# Antibody Fv variants against a Methylophaga peptidase

The target, a peptidase from Methylophaga: MLFILPCHNLQADEDADRARMLKQRGDILPLEQVIQSAMAVKSGQILETELDEEDGRYIYELEILDDRGQVWELELDASTAELIELESED

The starting Fv, numbered sequentially along each chain: VH: EVQLVQSGAEVKKPGSSVKVSCKASGYDFNKKAISWVRQAPGQGLEWMGVIKIKKGKTNYAQKFQGRVTITADESTSTAYMELSSLRSEDTAVYYCARSKYLSAHKIGHWGQGTLVTVSS VL: NFMLTQPHSVSESPGKTVTISCTRSSGSIGSSLVQWYQQRPGSAPTTVIYENKKRPSGVPDRFSGSIDSSSNSASLTISGLKTEDEADYYCQSSDSGKKVIVFGGGTKLTVL

Predicted starting complex, target first:
């Protein structure tokens, strides 16, 4: 845990604060709900999540490791949990 | 403001290599991808390849496989494209362009371009 | 791989509407999202349409994109043409695996 140091992980802290604020305003769904939608598309272990913004639209980017060991990369609309993109990582 | 600033024009001899740089600013460099696209004089846009910065994963167009190497340096927020065994047909403006990490095929912001002239 | 075929040139008068086609040679046009780029002489390309029909901030709503599954094509439509719209226009898509990026051959738009 290194976010206390001035030059470490400031961007990660900023991202988490931004996501919390957006969720509180109702601009995005709770991450847990977005993950449930993502897992309905590809079940497995969440490896990574990241919140991004595109033209006033909030996007969750997720990586999921499926039961076969394949990594999947998903984009979901953070306000609706709708799938936008699905790509296998080779 | 997102900016992609490329290195200056180069004149190269056939058989040599060129390495073009693309310095990114105004966003988190490792959260995106960088594509390289070239345009020969009077011709259309030709995709060369892409790097997904965070994991360093590359995909190259078949035409350039074996001659192109795309790299990135996270500490300087700079992507590079190296093209080897240059021929006169490689004379072109070379662009870097930013795309989303997962949707690297959706190219967004473009650099200003770098003219590479291959002549004897 | 597949090709994206565009007309070499189109022309139309100011205030009128032009449509630029982009036909995919193999595989479905709907299997991947289509982008459109504008390139003015001497300049880098800029995005005017992404994800088939979405406009980036700052692109006027007279630019629109569409997909026609029956002709296996995408289209860029520019209404209310202005002289500043004179440029080259490129469509762009990818293969179904989203590993390979393909540009159309480009269309020179002349506004007369």
């Amino acid at each position: 845990m290194l976010f206390i140091l001035p030059c470490h992980n400031l961007q990660a802290d900023e991202d988490a604060d931004r996501a919390r604020m957006l969720k509180q305003r109702g601009d995005i769904l709770p991450l847990e709900q977005v993950i449930q939608s993502a897992m309905a598309v590809k079940s497995g272990q969440i490896l990574e999540t990241e919140l991004d913004e595109e033209d006033g639209r909030y996007i969750y980017e997720l990586e999921i490791l499926d039961d076969r060991g394949q990594v999947w990369e998903l984009e979901l609309d953070a306000s609706t949990a709708e799938l936008i993109e699905l790509e296998s990582e080779d | 403001e997102v900016q992609l600033v490329q290195s200056g024009a180069e004149v190269k001899k056939p058989g040599s290599s060129v390495k073009v740089s693309c310095k990114a600013s105004g966003y988190d460099f490792n959260k995106k991808a960088i594509s390289w696209v070239r345009q020969a004089p009077g011709q259309g846009l030709e995709w060369m390849g892409v790097i997904k910065i965070k994991k360093g994963k590359t995909n190259y167009a078949q035409k350039f496989q074996g001659r192109v190497t795309i790299t990135a340096d996270e500490s300087t927020s700079t992507a590079y494209m190296e093209l080897s065994s240059l021929r006169s047909e490689d004379t072109a403006v070379y662009y870097c362009a930013r795309s989303k990490y997962l949707s690297a095929h959706k190219i967004g912001h473009w650099g200003q371009g770098t003219l590479v002239t291959v002549s004897s | 791989n597949f090709m994206l075929t565009q007309p070499h040139s189109v022309s139309e008068s100011p205030g009128k509407t032009v449509t630029i086609s982009c036909t995919r040679s193999s595989g479905s046009i709907g299997s991947s999202l289509v982008q459109w780029y504008q390139q003015r002489p001497g300049s880098a390309p800029t995005t005017v349409i992404y994800e088939n029909k979405k406009r980036p901030s700052g692109v006027p709503d007279r630019f629109s994109g569409s997909i026609d599954s029956s002709s296996n094509s995408a289209s860029l439509t520019i209404s209310g043409l202005k002289t500043e719209d004179e440029a080259d226009y490129y469509c762009q898509s990818s293969d179904s695996g989203k590993k390979v990026i393909v540009f159309g051959g480009g269309t020179k738009l002349t506004v007369l």

All structures and binding outcomes described here were computed, and none was measured.

(1) Swapping in heavy K32→R left predicted binding about level with the starting design. Lysine at this CDR-H1 position formed a salt bridge with target D52, and arginine did the same, which suggests that either positive side chain could serve. The starting design remained the current lead.

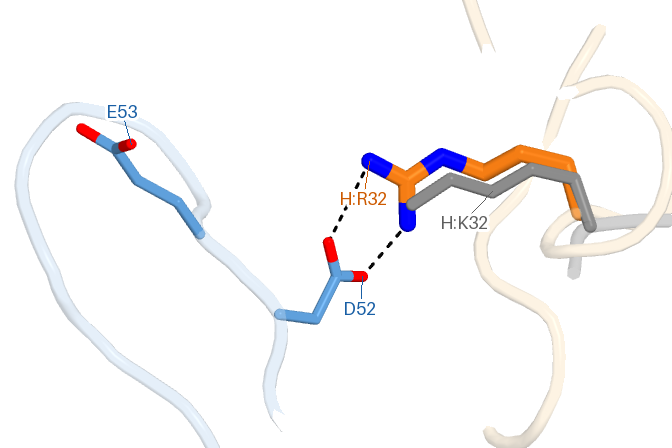
Heavy K32→R beside target D52 and E53, with the old side chain in gray, the new one in orange and target residues in blue. In every panel, a dashed line is a polar contact in that particular model; only those that persist from model to model count as bonds in the text.

(2) Heavy S103→K/light E51→F yielded a binder expected to grip the target less firmly than the current lead. Heavy S103 in CDR-H3 had hydrogen-bonded to target E75, while light E51 in CDR-L2 had paired with target R57, despite lying near the like charge of target E54. The variant could not be placed reliably on the target, so there were no new contacts to explain the result. Neither mutation was kept.

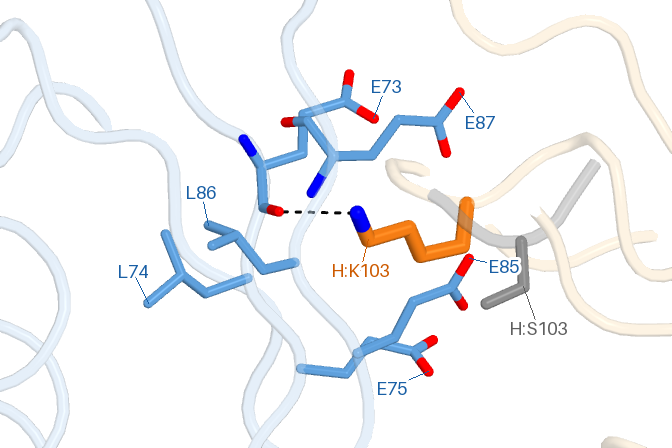
Heavy S103→K, shown with target residues including E73, E75, E85 and E87.

(3) Consider light L33→F, in CDR-L1. Relative to the current lead, predicted affinity was raised. Leucine had only grazed target E85, whereas phenylalanine packed against target I84 and E85. The larger ring probably reached a stretch of strand where isoleucine and the carbon stem of glutamate offer nonpolar surface. This variant became the current lead.

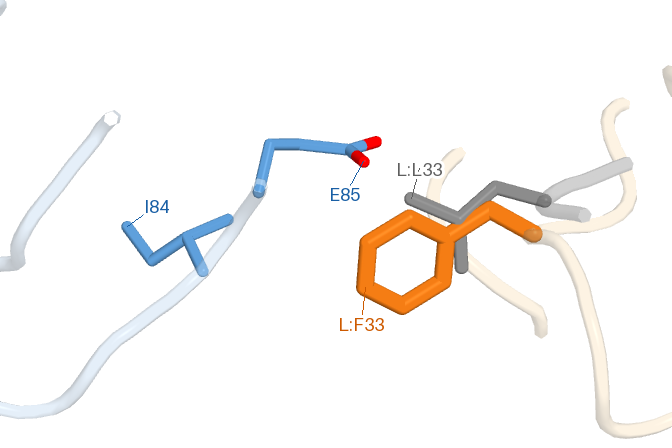
Light L33→F next to target I84 and E85.

(4) When heavy K52→F/K57→R was introduced into CDR-H2, the modelled complex was about as tight as the current lead's. Phenylalanine gave up the salt bridges from heavy K52 to target E73 and E87 and found no lasting partner. Meanwhile, heavy R57 paired with target E73 and E89, where the lysine had paired with target D90. The arginine may have made up for the missing charge, though neither mutation was tested alone. The pair was set aside.

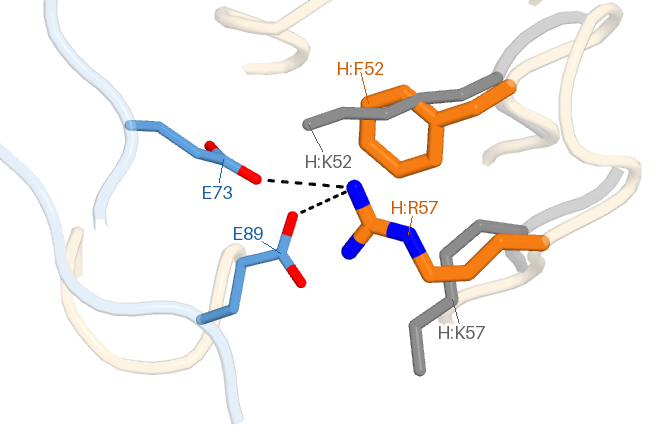
Heavy K52→F/K57→R near target E73 and E89, with the old binder overlaid on the new pose.

(5) The short version for heavy K52→R/light K98→R: worse predicted binding than the current lead. Heavy R52 held on to target E73 but lost E87. In CDR-L3, light K98 had packed and paired with target E85 and hydrogen-bonded to the backbone of target L86, while its replacement merely brushed target D90. Both mutations preserved charge, so side-chain shape and reach seem to have mattered too. The current lead was unchanged.

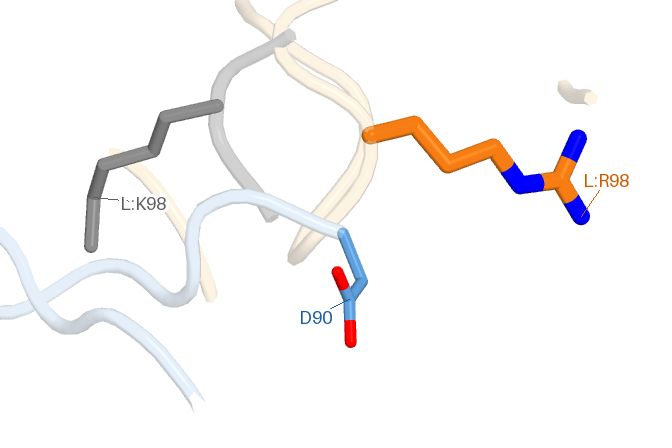
Light K98→R and target D90, with the old binder overlaid on the new pose.

(6) Carrying heavy L102→S/light G97→S, the binder was predicted to attach more firmly than the current lead. Heavy L102 in CDR-H3 had rested against target E61, E73 and E75. Serine stayed against E75 and added a hydrogen bond to E61, plausibly a better match for such an acidic patch. Light position 97 in CDR-L3 only skimmed target E87 before and after, but its share of the effect could not be separated out. Both mutations were carried forward.

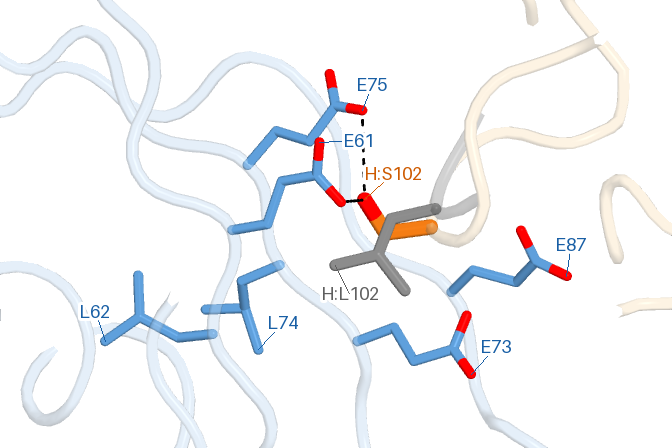
Heavy L102→S among target residues including E61, E73 and E75.

(7) Swapping in light F33→V gave a far weaker predicted binder than the current lead. The ring's packing on target I84 and E85 disappeared, and valine made no stable contact in its place. Farther off, heavy K100 lost its salt bridges to target D52 and E61. Together with the earlier leucine, this suggests that smaller aliphatic side chains fell short of the strand. Phenylalanine stayed.

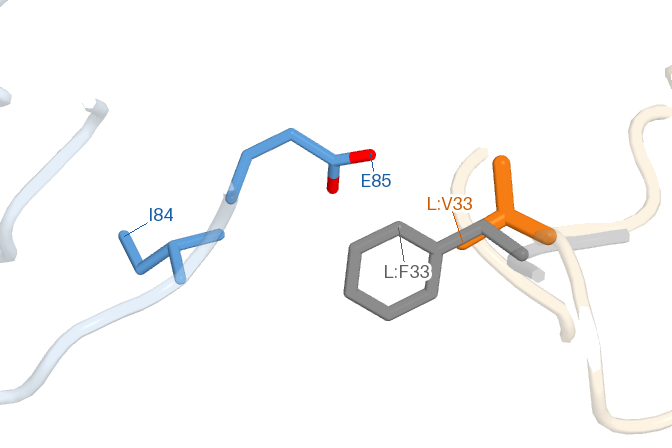
Light F33→V next to target I84 and E85.

(8) Heavy K31→Y/light K54→W yielded a binder with a looser computed grip than the current lead. Heavy K31 in CDR-H1 had formed salt bridges with target D15 and E50, but tyrosine made only glancing contact with target E48 and E50. In CDR-L2, tryptophan kept the packing of light K54 on target R57 while removing a like-charge pairing. Any relief there was perhaps outweighed by the lost salt bridges, which included that of heavy K32 to target D52. The variant was dropped.

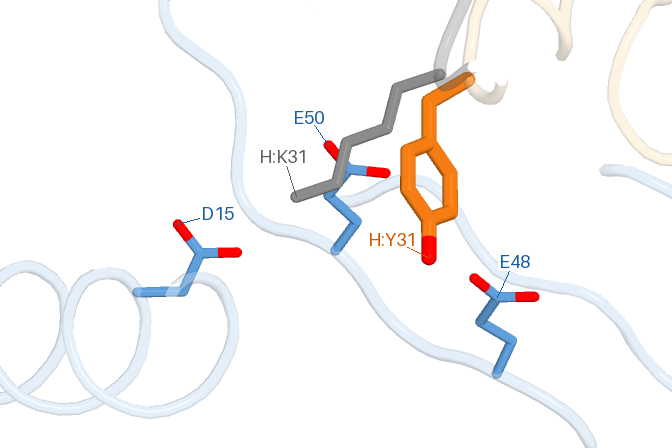
Heavy K31→Y with target D15, E48 and E50.

(9) Consider heavy K52→V/K57→D. Predicted affinity fell far below that of the current lead. Heavy K52 had paired with target E73 and E87, and heavy K57 with target D90, but neither replacement engaged the target consistently. Unlike variant 4, this one left no positive charge at either position and added a negative one near an acidic surface, which may explain the different outcome. Both lysines were retained.

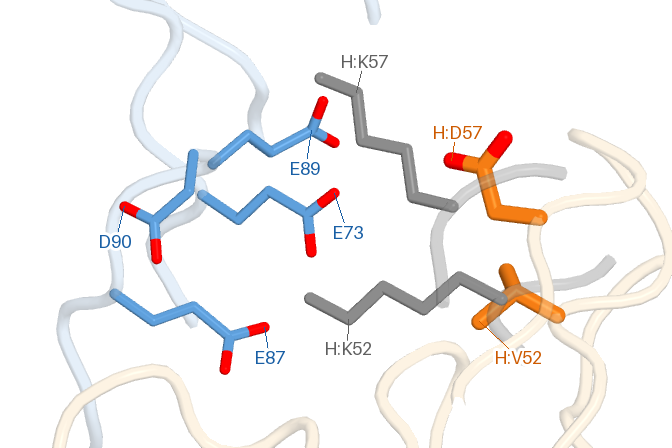
Heavy K52→V/K57→D with target E73, E87, E89 and D90.

(10) When heavy K100→L/S102→N was introduced into CDR-H3, the modelled complex was tighter than the current lead's. Heavy K100 had formed salt bridges with target D52, E54, E61 and E75, whereas leucine simply packed on E54. At heavy 102, serine's hydrogen bond to target E61 gave way to asparagine's packing there and a backbone hydrogen bond to target E75. Heavy K31 also gained a hydrogen bond to the backbone of target L51. Salt bridges carry a cost in stripping water from charges, so a closer fit may have repaid their loss. The mutations entered the current lead together, with their separate contributions unknown.

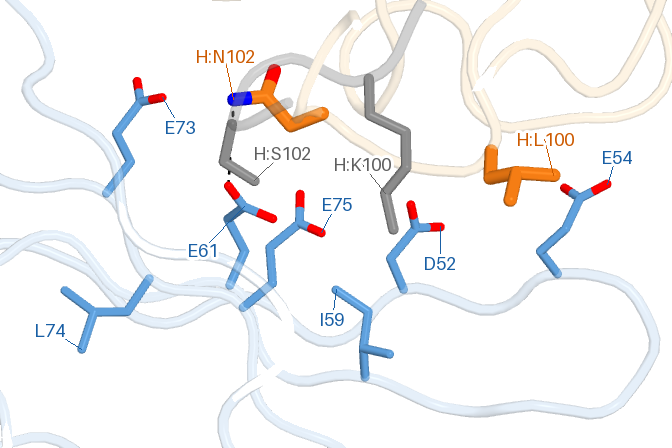
Heavy K100→L/S102→N among target residues including D52, E54, E61 and E75.

(11) The short version for heavy K106→N: binding was expected to be worse than the current lead's. This CDR-H3 lysine had both lain against target E85 and formed a salt bridge with it. Asparagine, shorter and neutral, kept no dependable contact, so the position probably needed reach, positive charge or both. The mutation was not adopted.

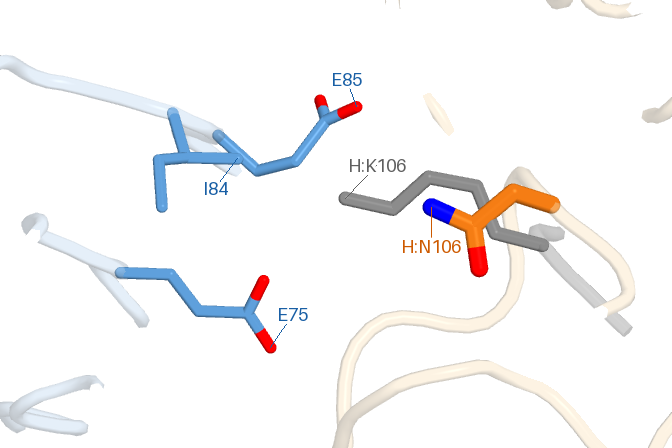
Heavy K106→N near target E75, I84 and E85.

(12) Swapping in heavy R98→W left the binder much weaker than the current lead in the prediction. Arginine at the base of CDR-H3 had paired with target E54, and tryptophan found no lasting hold on the target. Heavy Y101 also lost its packing on target D52 and E53, hinting that the bulky ring disturbed the loop as well as removing a charge. Arginine was kept.

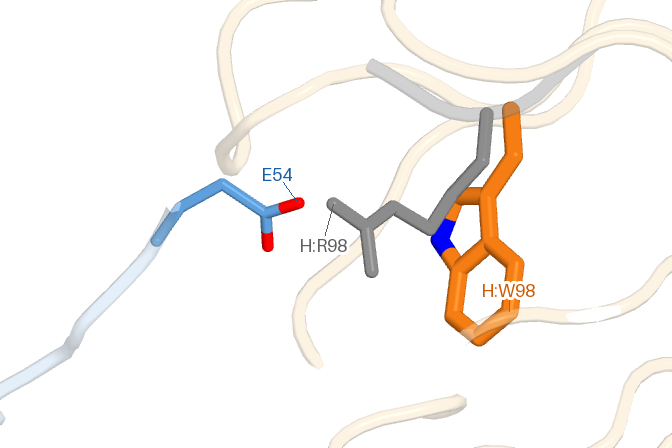
Heavy R98→W and target E54.

(13) Heavy K32→G/Y101→K yielded a binder predicted to grip far less firmly than the current lead. Heavy K32 had paired with target D52 and E54 and hydrogen-bonded to the backbone of target E53, all of which glycine lost. Heavy Y101 in CDR-H3 had lain across target D52, E53, E54 and I59 and bonded to the backbone of target R57, while lysine scarcely reached target E61. Removing neighbouring holds on the same strand could explain the size of the drop. Neither mutation was carried forward.

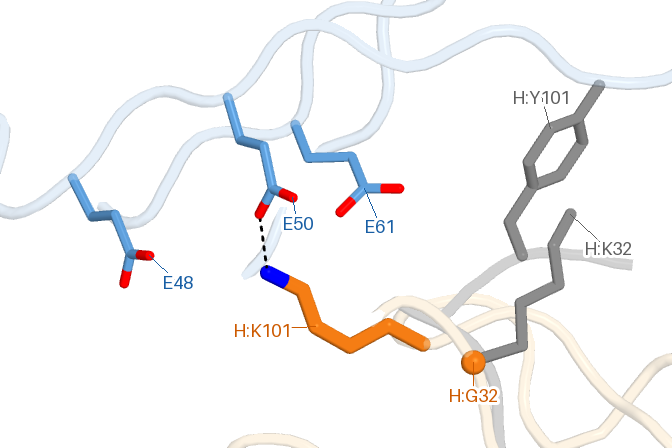
Heavy K32→G/Y101→K with target E48, E50 and E61, the old binder overlaid on the new pose.

(14) Consider heavy Y101→R/N102→R. Relative to the current lead, computed affinity was lowered. Heavy R101 paired with target E75, and heavy R102 with target E48, E50, E61 and E63. However, the tyrosine's packing along target D52 to E54 was gone, as was the backbone hydrogen bond from heavy 102 to target E75, and heavy R101 sat near the positive target R57. The new salt bridges apparently did not cover those costs, and the current lead stood.

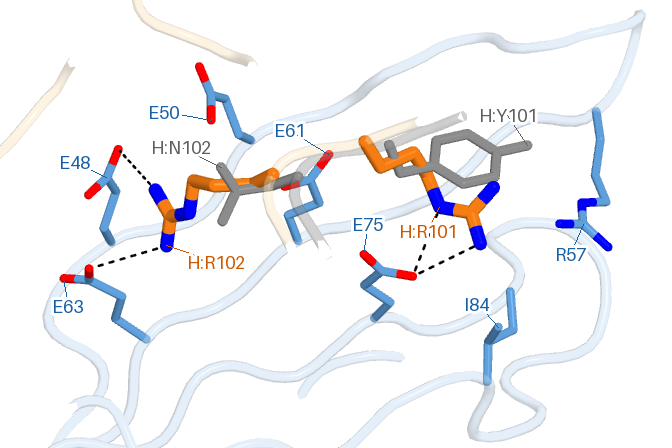
Heavy Y101→R/N102→R among target residues including E48, E50, R57, E61, E63 and E75.

(15) When heavy K106→E/light K98→R was introduced, the predicted complex was far weaker than the current lead's. Both lysines had formed salt bridges with target E85. Afterwards, heavy E106 only grazed target I84, and light R98 had no settled partner. Removing the positive partners of target E85 while placing a negative charge nearby probably explains the loss, though the blame cannot be divided between the mutations. The variant was discarded.

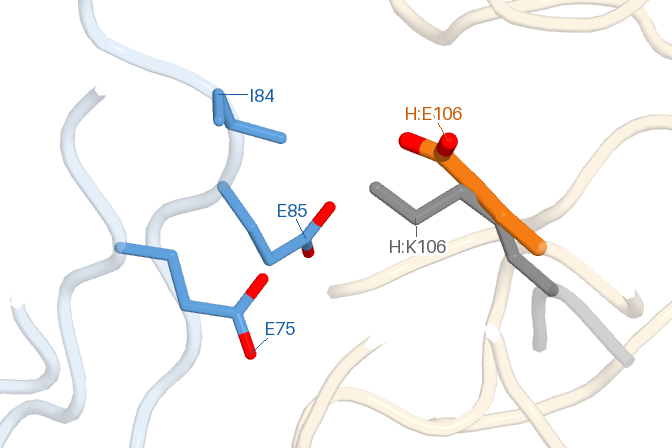
Heavy K106→E near target E75, I84 and E85.

The best design overall was variant 10, which differed from the start by heavy K100→L/L102→N and light L33→F/G97→S. It was predicted to bind far better than the starting design, and its interface was modelled with confidence.

Its sequence: VH: EVQLVQSGAEVKKPGSSVKVSCKASGYDFNKKAISWVRQAPGQGLEWMGVIKIKKGKTNYAQKFQGRVTITADESTSTAYMELSSLRSEDTAVYYCARSLYNSAHKIGHWGQGTLVTVSS VL: NFMLTQPHSVSESPGKTVTISCTRSSGSIGSSFVQWYQQRPGSAPTTVIYENKKRPSGVPDRFSGSIDSSSNSASLTISGLKTEDEADYYCQSSDSSKKVIVFGGGTKLTVL

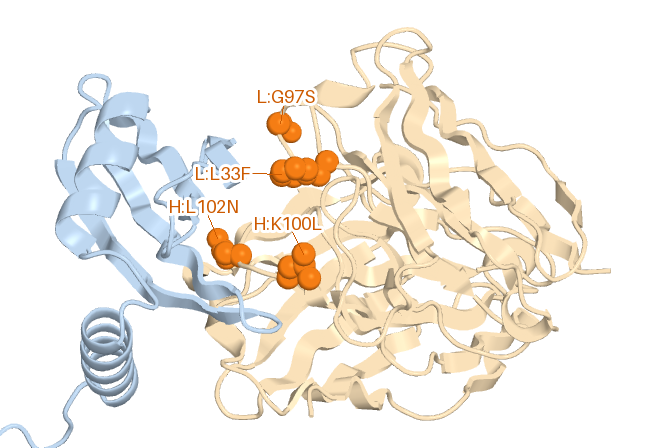
The whole final complex, with the target in pale blue, the binder in pale orange and the side chains that differ from the start as orange spheres.

For this acidic target, the predictions favor positive side chains at particular places. Heavy K31, K32 and R98 engaged target D15, D52 and E54, and arginine served about as well as lysine at heavy 32. Heavy K52, K54 and K55 met target E48, E50, E63, E73, E87 and E89, while heavy K106 and light K98 converged on target E85. Losing the charge at heavy 52 was tolerated in the variant that also had arginine at heavy 57.

Among those charges, the predictions favor uncharged side chains that fit closely: an aromatic ring at light 33 against target I84 and E85, and tyrosine at heavy 101 across target D52 to E54 and I59. They also favor leucine at heavy 100 alongside a small polar residue at heavy 102, although the evidence for heavy 100 to 102 came only from paired mutations.

They argue against shrinking light 33, putting a bulky ring at heavy 98, or trading lysines for acids opposite the target's own acidic residues. They also caution against assuming that arginine can always replace lysine, or that more positive charge must help, since every variant that added it at heavy 101 to 103 was predicted to bind worse.